Side-chain chemistry at the interface of a minibinder with GrdX

The site considered here, on the GrdX protein of Aminobacterium, asks a binder to cover nonpolar surface while satisfying the polar groups around it. A target helix presents Y112, F114, L115 and L119 among the charged D111, E118 and K121. Beside it, a loop running from Y50 to Q57 offers backbone groups, amides and an arginine, all of which need partners if they lose contact with water. The structures and changes in binding described here are computed, and none has been measured.

Target sequence: MGRMLLVTNNRTLCKRVKNVELVEGTSFDVLVCVRNYIHKGWSLLTHPLYGNLRPYQHPFRSILLQVPSGALPRNVDTYSLELIENAISIYDSCKERILLVSSLTDEMIDDYSFLDKELIKESLEKYSMFLSAHE

Starting binder, 67 residues: SSEYEKERQKKIEELKKKIFELLKEEKAKGDEDHIDLLEQLLWIVNNYDLEIEGIKAIFNILDPTFG

Co-folded model of the target and the binder:
């Protein structure tokens, strides 16, 4: 069993999760951050394209990673790398249209944040990532 | 609870009805980006076990986008 980490730009979701890296930026920035973790030996526990929404249809990406316990060096998980590179390619193809958190009202941010939580909820439950409070 | 599940199913049906109504309007306009969004949201409603708050969030997303 290794360490787990949620990488996300969803600030509201960060408040509900045990181990998180908040990315101050776009959903594309999250994917780039995740790729960097994969090159350090982390593996995807969730599909980076979950929810089947296009980059211009939602402002958030929330990606769960795990790193194996044990001695270094760590091999790169090529399956994870393939998935993240495909996701980055899709986002890059419409980079100018990516929906930006900075373009949204507070109410819209709240609604999209909640939708994002619903889309990743089953994965976070599976890996016991939610903080204890009445969920 | 059984009462919660009944309310959840009612709200799911209300949301689907709203999405179908909007799809008719957007298809008549030929707005491909709006059509695509509505179809993706309908897919989410059909494929995710959404809580009532999640269903409400989708309603709220629809209002400013298509209102």
């Amino acid at each position: 069993m290794g360490r787990m980490l949620l990488v996300t730009n969803n600030r509201t979701l960060c408040k509900r999760v045990k181990n998180v890296e908040l990315v101050e930026g776009t959903s594309f920035d999250v994917l780039v951050c995740v790729r960097n973790y994969i090159h350090k030996g982390w593996s995807l526990l969730t599909h980076p394209l979950y929810g089947n929404l296009r980059p211009y249809q939602h402002p958030f990406r929330s990606i769960l990673l795990q790193v194996p316990s044990g001695a270094l060096p760590r091999n790169v998980d090529t399956y994870s790398l393939e998935l993240i590179e495909n996701a980055i390619s899709i986002y890059d193809s419409c980079k100018e249209r990516i929906l930006l958190v900075s373009s949204l009202t507070d109410e819209m941010i709240d609604d999209y944040s909640f939708l994002d939580k619903e889309l990743i909820k089953e994965s976070l439950e599976k890996y016991s990532m939610f903080l204890s409070a009445h969920e | 609870s059984s009462e919660y599940e009944k309310e959840r199913q009612k709200k799911i049906e209300e949301l689907k009805k709203k999405i179908f109504e909007l799809l008719k309007e957007e298809k008549a306009k030929g707005d491909e980006d709006h059509i695509d969004l509505l179809e993706q949201l309908l897919w989410i409603v059909n494929n995710y076990d959404l809580e009532i708050e999640g269903i409400k969030a989708i309603f709220n997303i629809l209002d400013p986008t298509f209102g």

In the starting model, binder helix 2 follows the target loop with D36, L37, Q40, W43 and I44, while its D33 pairs with target R97. Binder Y48, L50 and E51, in the connecting loop, reach target G51, L119, E118 and K121. Binder helix 3 lies against the target helix through E53, A57, I58, N60 and I61. Mutations always refer to the binder, and each design is made from and compared with the template, the best sequence so far.

1. I12A+A57P is predicted to destabilize the complex severely, and yields no reliable pose. Binder I12, in helix 1, has no steady target contact, whereas A57 rests against target D111. Proline removes a backbone hydrogen-bond donor and may distort helix 3, although shrinking I12 could also weaken the binder's fold.

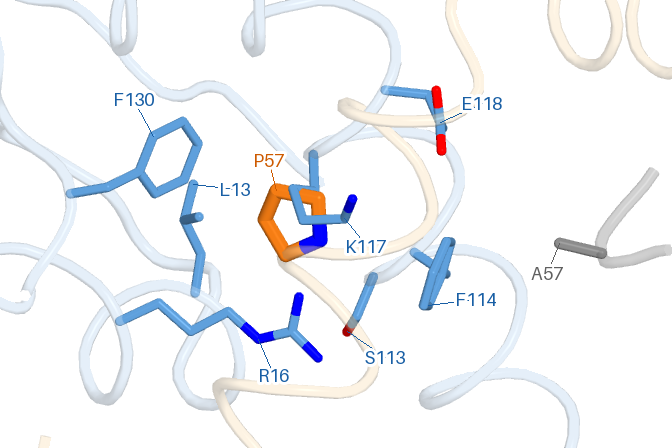
A57P overlaid on the template pose near target S113, F114, K117 and E118, with the old side chain gray, the new one orange and target residues blue. In every panel, a dashed line is a polar contact in that particular model; the description keeps to bonds found in a majority of the models.

2. L50G+E53R ranks far lower. Glycine gives up the packing of binder L50 on target E118, and R53 leaves target F114 for E107 and a salt bridge with D111. The binder shifts, and its D33 and D36 lose their salt bridges to target R97 and R54. The new ion pair apparently cannot repay these losses.

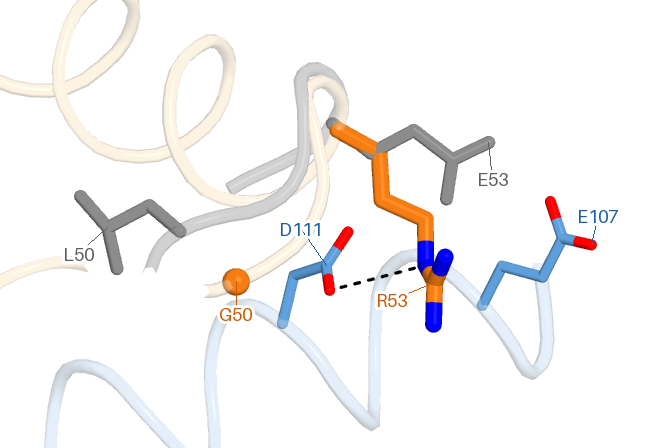
E53R and L50G with target E107 and D111, the old binder overlaid on the new pose.

3. W43S+L50A is computed to be highly unfavorable. In the template, binder W43 lies against target N52 and L50 against target E118. Both replacements are much smaller, so lost packing is a plausible cause, but the variant has no dependable pose to confirm it.

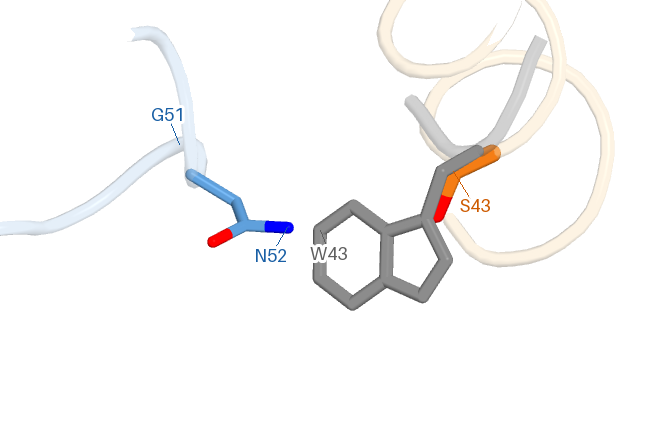
W43S overlaid on the template pose beside target G51 and N52.

4. I44W+E53L is greatly inferior by the score, with no credible placement on the target. Binder I44 fits against target L53 and L119, where an indole may be too bulky. The change at binder position 53, which faces target F114, cannot be assessed separately.

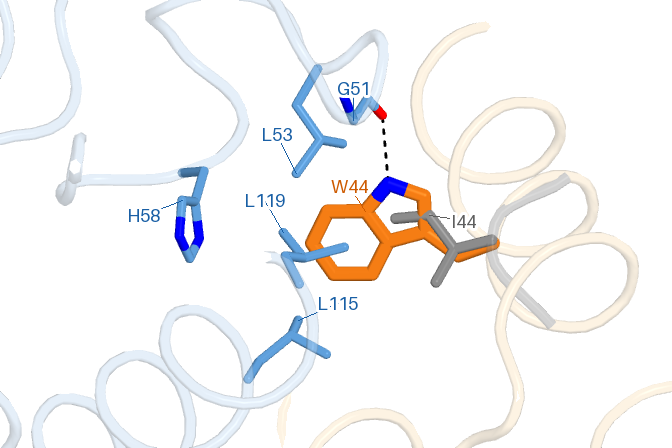
I44W among target G51, L53, H58, L115 and L119.

5. E51T+N60R is predicted to stabilize the complex and becomes the template. Binder T51 gives up the salt bridge to target K121, but keeps the backbone hydrogen bond to target E118 and adds a second hydrogen bond to it. In helix 3, R60 replaces a neutral hydrogen bond to target D111 with a salt bridge. Binder A57 moves from target D111 to F114, and L50 loosens from target E118. Both mutations supply a suitable partner for a carboxylate, and either may account for the gain.

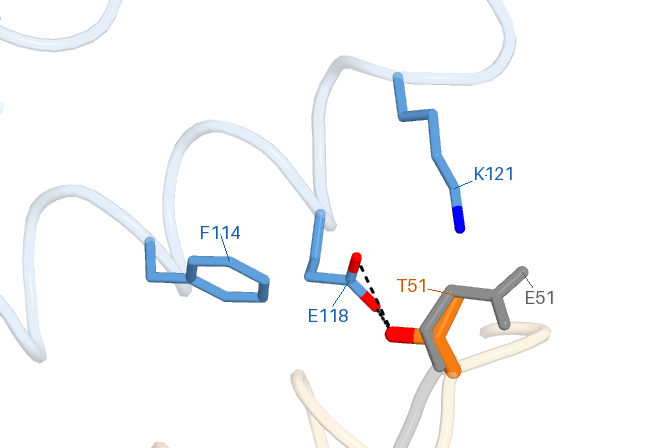
E51T beside target F114, E118 and K121.

6. Q40H+E53Q is predicted to be severely damaging, and its pose is unresolved. Binder Q40 hydrogen-bonds to target N52 and touches Q57, an arrangement that a rigid imidazole may not reproduce. E53Q also removes a charge beside target F114, so the cause remains uncertain.

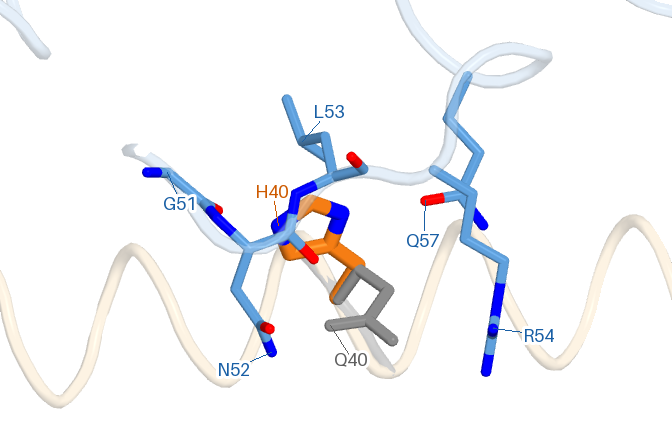
Q40H overlaid on the template pose near target N52, L53, R54 and Q57.

7. D33Y+L37Y+Q40Y+I61Y ranks much lower. The tyrosines find many contacts, but in a displaced pose. Binder Y33 and Y37 leave target R97 and Q57 for the region of D111 and Y112, Y40 trades target N52 for G51, H58 and L115, and Y61 meets target D110, D111 and F114 instead of Y112 and L115. Binder D36 loses its salt bridge to target R54, and T51 its backbone bond to target E118. The added bulk seems incompatible with the original fit.

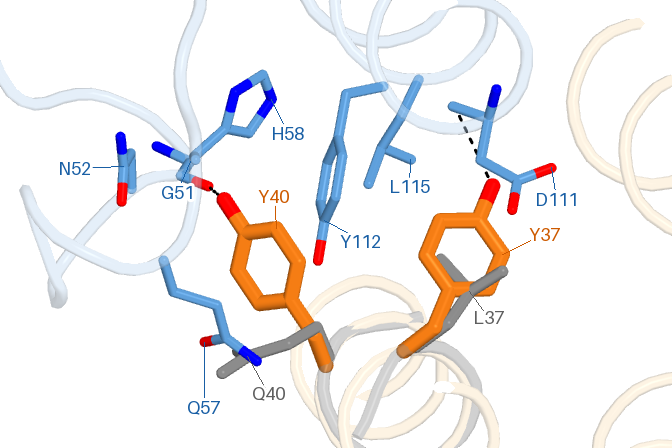
Q40Y and L37Y with target G51, Q57, H58, D111, Y112 and L115, the old binder overlaid on the new pose.

8. For D36N+T51I the computed effect is strongly unfavorable, and no trustworthy pose emerges. Asparagine lacks the charge with which binder D36 pairs with target R54, and isoleucine lacks the hydroxyl that T51 can offer target E118. The design thus probably weakens two separate polar anchors.

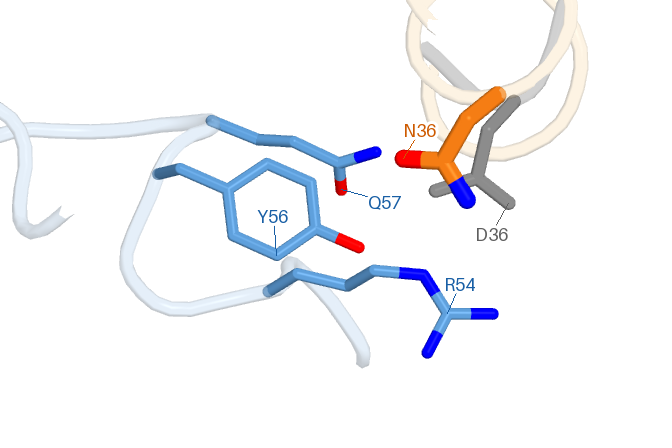
D36N overlaid on the template pose beside target R54, Y56 and Q57.

9. Q40N+L62I is superior by the score and is carried forward. One methylene shorter than glutamine, binder N40 keeps a hydrogen bond to target N52 and adds others to the N52 backbone and to target Q57. Binder L41, I44 and A57 gain packing on target L53, G51 and D111, respectively. The shorter amide appears to fit the loop well, although I62, which like L62 makes no steady target contact, could contribute through the fold.

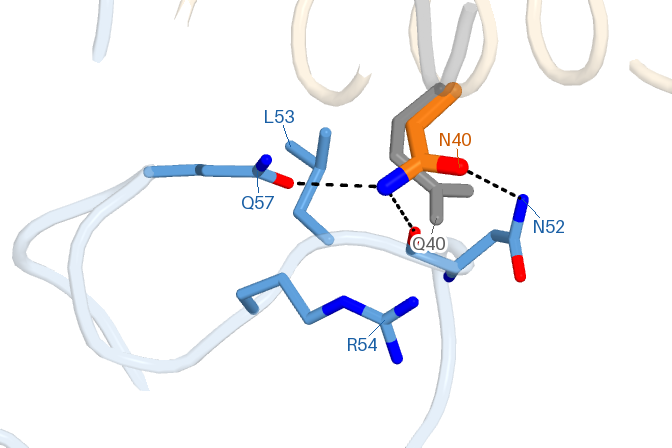
Q40N beside target N52, L53, R54 and Q57.

10. N40D+W43Y+A57V+R60N ranks lower. Binder D40 gains a salt bridge to target R54 and still bonds to Q57, but loses target N52, perhaps because a carboxylate cannot donate hydrogen bonds. Y43 retains the contact with target N52, and V57 touches target D111 and F114. N60 scarcely reaches target D111, forfeiting the salt bridge, and binder D36 no longer bonds to target Q57. These polar losses probably outweigh the gains.

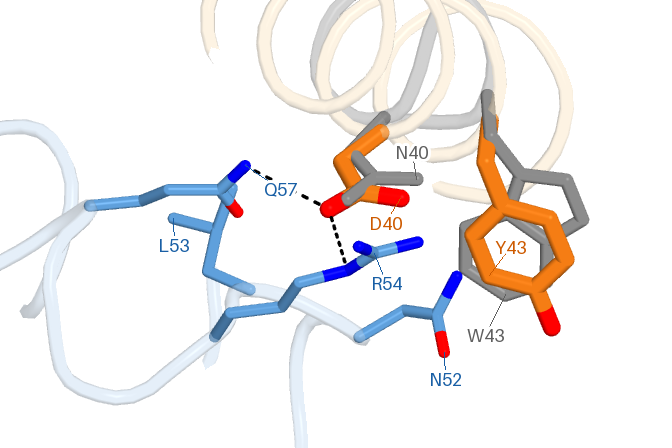
N40D and W43Y near target N52, L53, R54 and Q57.

11. D36Q+N40Q+A57P+R60W is predicted to be very damaging and cannot be placed with confidence. It removes the binder charges that pair with target R54 and D111, lengthens the amide facing target N52, and puts proline in helix 3. Glutamine at position 40 supported a pose in earlier templates, which makes the other three mutations likelier causes.

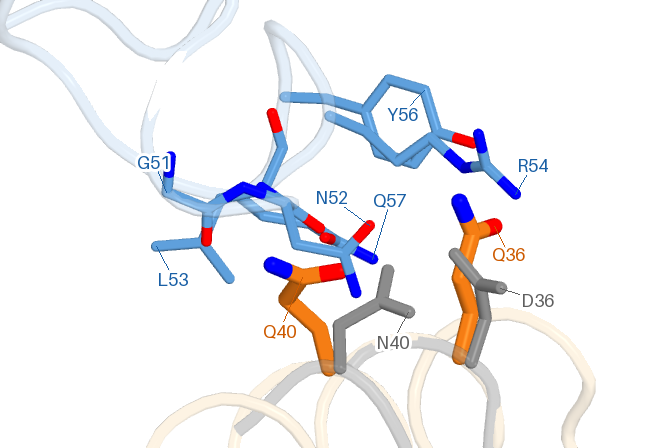
N40Q and D36Q overlaid on the template pose near target N52, R54, Y56 and Q57.

12. E53F+G54Q+I58R+R60Y is far inferior by the score, with no settled pose. Binder E53 and G54 lie by target F114, where larger residues may crowd the helices. Arginine replaces the nonpolar contact of binder I58 with target L115, and tyrosine cannot form the salt bridge of R60 with target D111. Any of these could contribute.

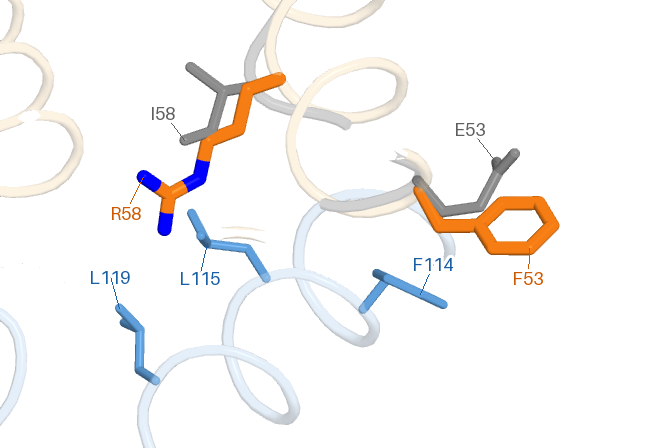
E53F and I58R overlaid on the template pose against target F114, L115 and L119.

13. D33R+T51Y+A57R+I61V is predicted to destabilize the complex greatly, and the model finds no convincing arrangement. Binder R33 would bring a like charge toward target R97. Large side chains replace T51 at target E118 and A57 at target D111, while valine shortens the reach of I61 toward target Y112. Repulsion and crowding are both possible explanations.

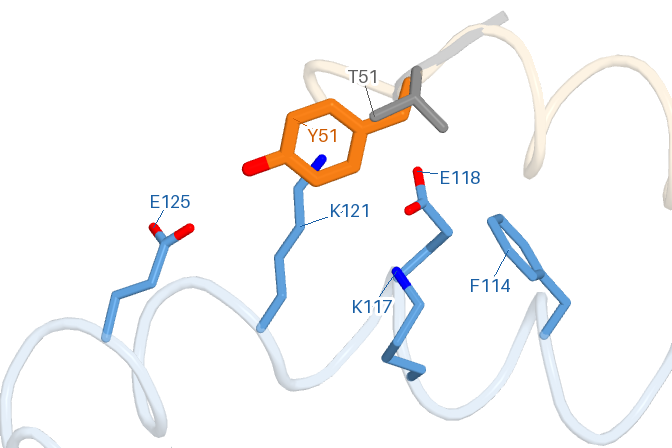
T51Y overlaid on the template pose near target F114, K117, E118, K121 and E125.

14. D49N+E53M is predicted to be tolerated, with essentially no change, and the template stays. Binder position 49 hydrogen-bonds to target K121 through its backbone, which either residue can do. M53 lies on target F114 as glutamate did, suggesting that this contact depends more on an unbranched chain than on its charge.

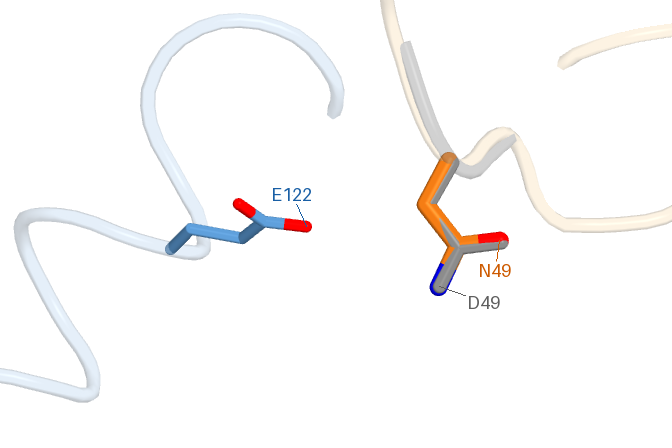
D49N near target E122.

15. F20Y+D33E+D49Y+P64A is predicted to be advantageous and becomes the template. Binder E33 preserves the salt bridge to target R97, Y49 preserves the backbone bond to target K121, and position 20 still has no steady target contact. A64 adds packing on target M108, which proline did not make, while binder L41 loses target L53. The new contact and a more regular end to helix 3 may help, but no mutation is isolated.

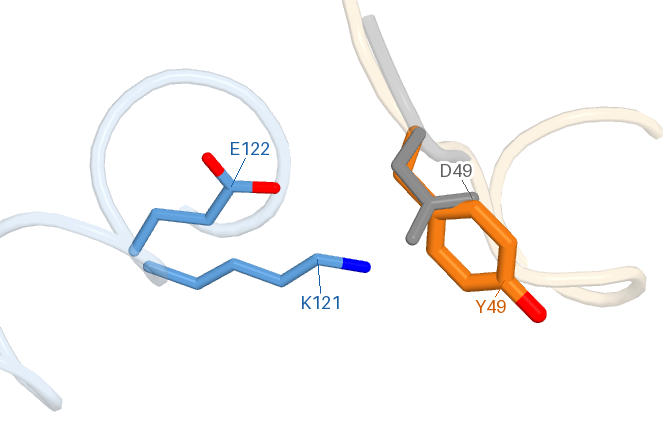
D49Y beside target K121 and E122.

16. I44E+L50M ranks about level with the template and is not adopted. Binder E44 keeps the packing on target G51, L53 and L119, and adds hydrogen bonds to the backbone of target N52 and L53. M50 packs against target L115 and E118, whereas leucine only grazed E118 and K121. The cost of shielding a carboxylate from water may cancel these gains.

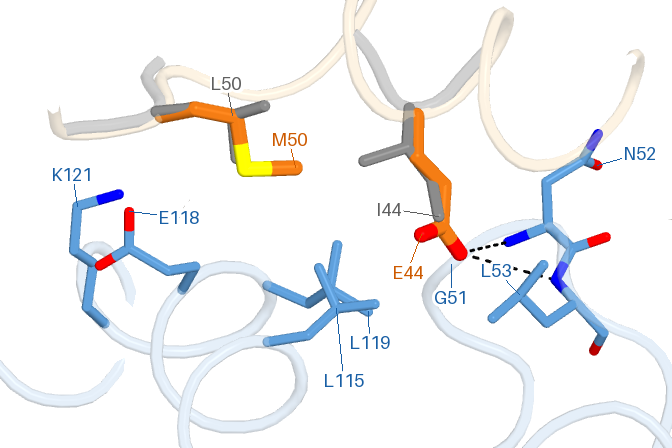
I44E and L50M among target G51, N52, L53, L115, E118 and L119.

17. W43E+Y48F+L50I+R60E is computed to be deeply unfavorable. Binder E60 sets a negative charge beside target D111 in place of a salt bridge. F48 keeps target L119 but, lacking a hydroxyl, loses the bond to the target G51 backbone. E43 hardly reaches target N52, to which binder N40 also loses a hydrogen bond, and I50 only brushes target E118. Repulsion and a loosened hold on the loop probably act together.

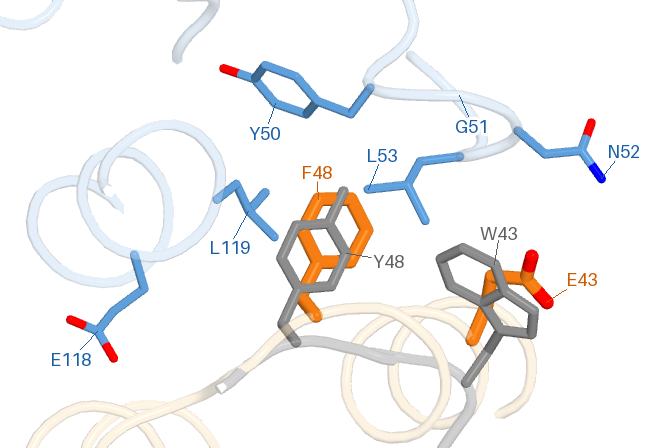
Y48F and W43E near target Y50, G51, N52, L53, E118 and L119.

The best sequence is design 15, which carries F20Y+D33E+Q40N+D49Y+E51T+N60R+L62I+P64A relative to the start. It ranks far above the starting binder, and its interface is predicted with confidence.

Final binder: SSEYEKERQKKIEELKKKIYELLKEEKAKGDEEHIDLLENLLWIVNNYYLTIEGIKAIFRIIDATFG

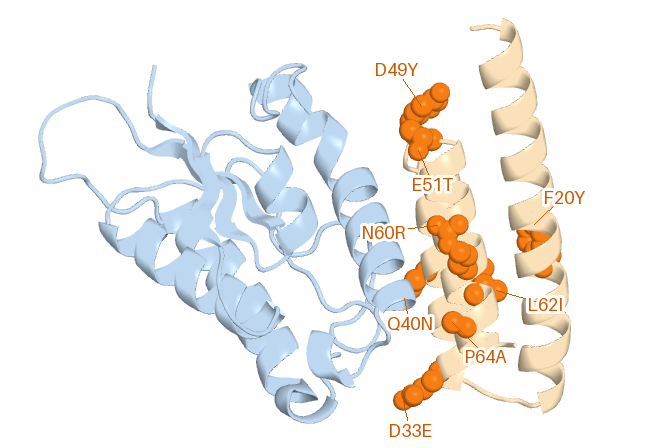
The final complex, with the target pale blue, the binder pale orange and side chains that differ from the start as orange spheres.

Because the mutations came in groups, preferences at single positions remain inferences. The predictions favor complementary charges: acidic residues at binder positions 33 and 36 for target R97 and R54, and arginine at 60 for target D111. They also favor well-placed hydrogen bonds, from binder N40 to target N52 and Q57, from Y48 to the target G51 backbone, and from T51 to target E118. Binder position 49 uses its backbone and accepts varied side chains.

For packing, the predictions favor tryptophan at binder position 43 over target N52, leucine at 37 against target Q57, and isoleucines at 44, 58 and 61 against target L53, L119, L115 and Y112. Alanine suits binder position 57 beside target D111 and F114, and position 64 beside target M108. Glutamate or methionine serves at binder position 53, and glutamate at 44 is tolerated together with methionine at 50. The models argue against proline at binder position 57, bulky rings at 40, 44 or 51, much smaller residues at 43 or 50, and like charges facing target R97 or D111, and they give little reward to new contacts that displace the established polar anchors.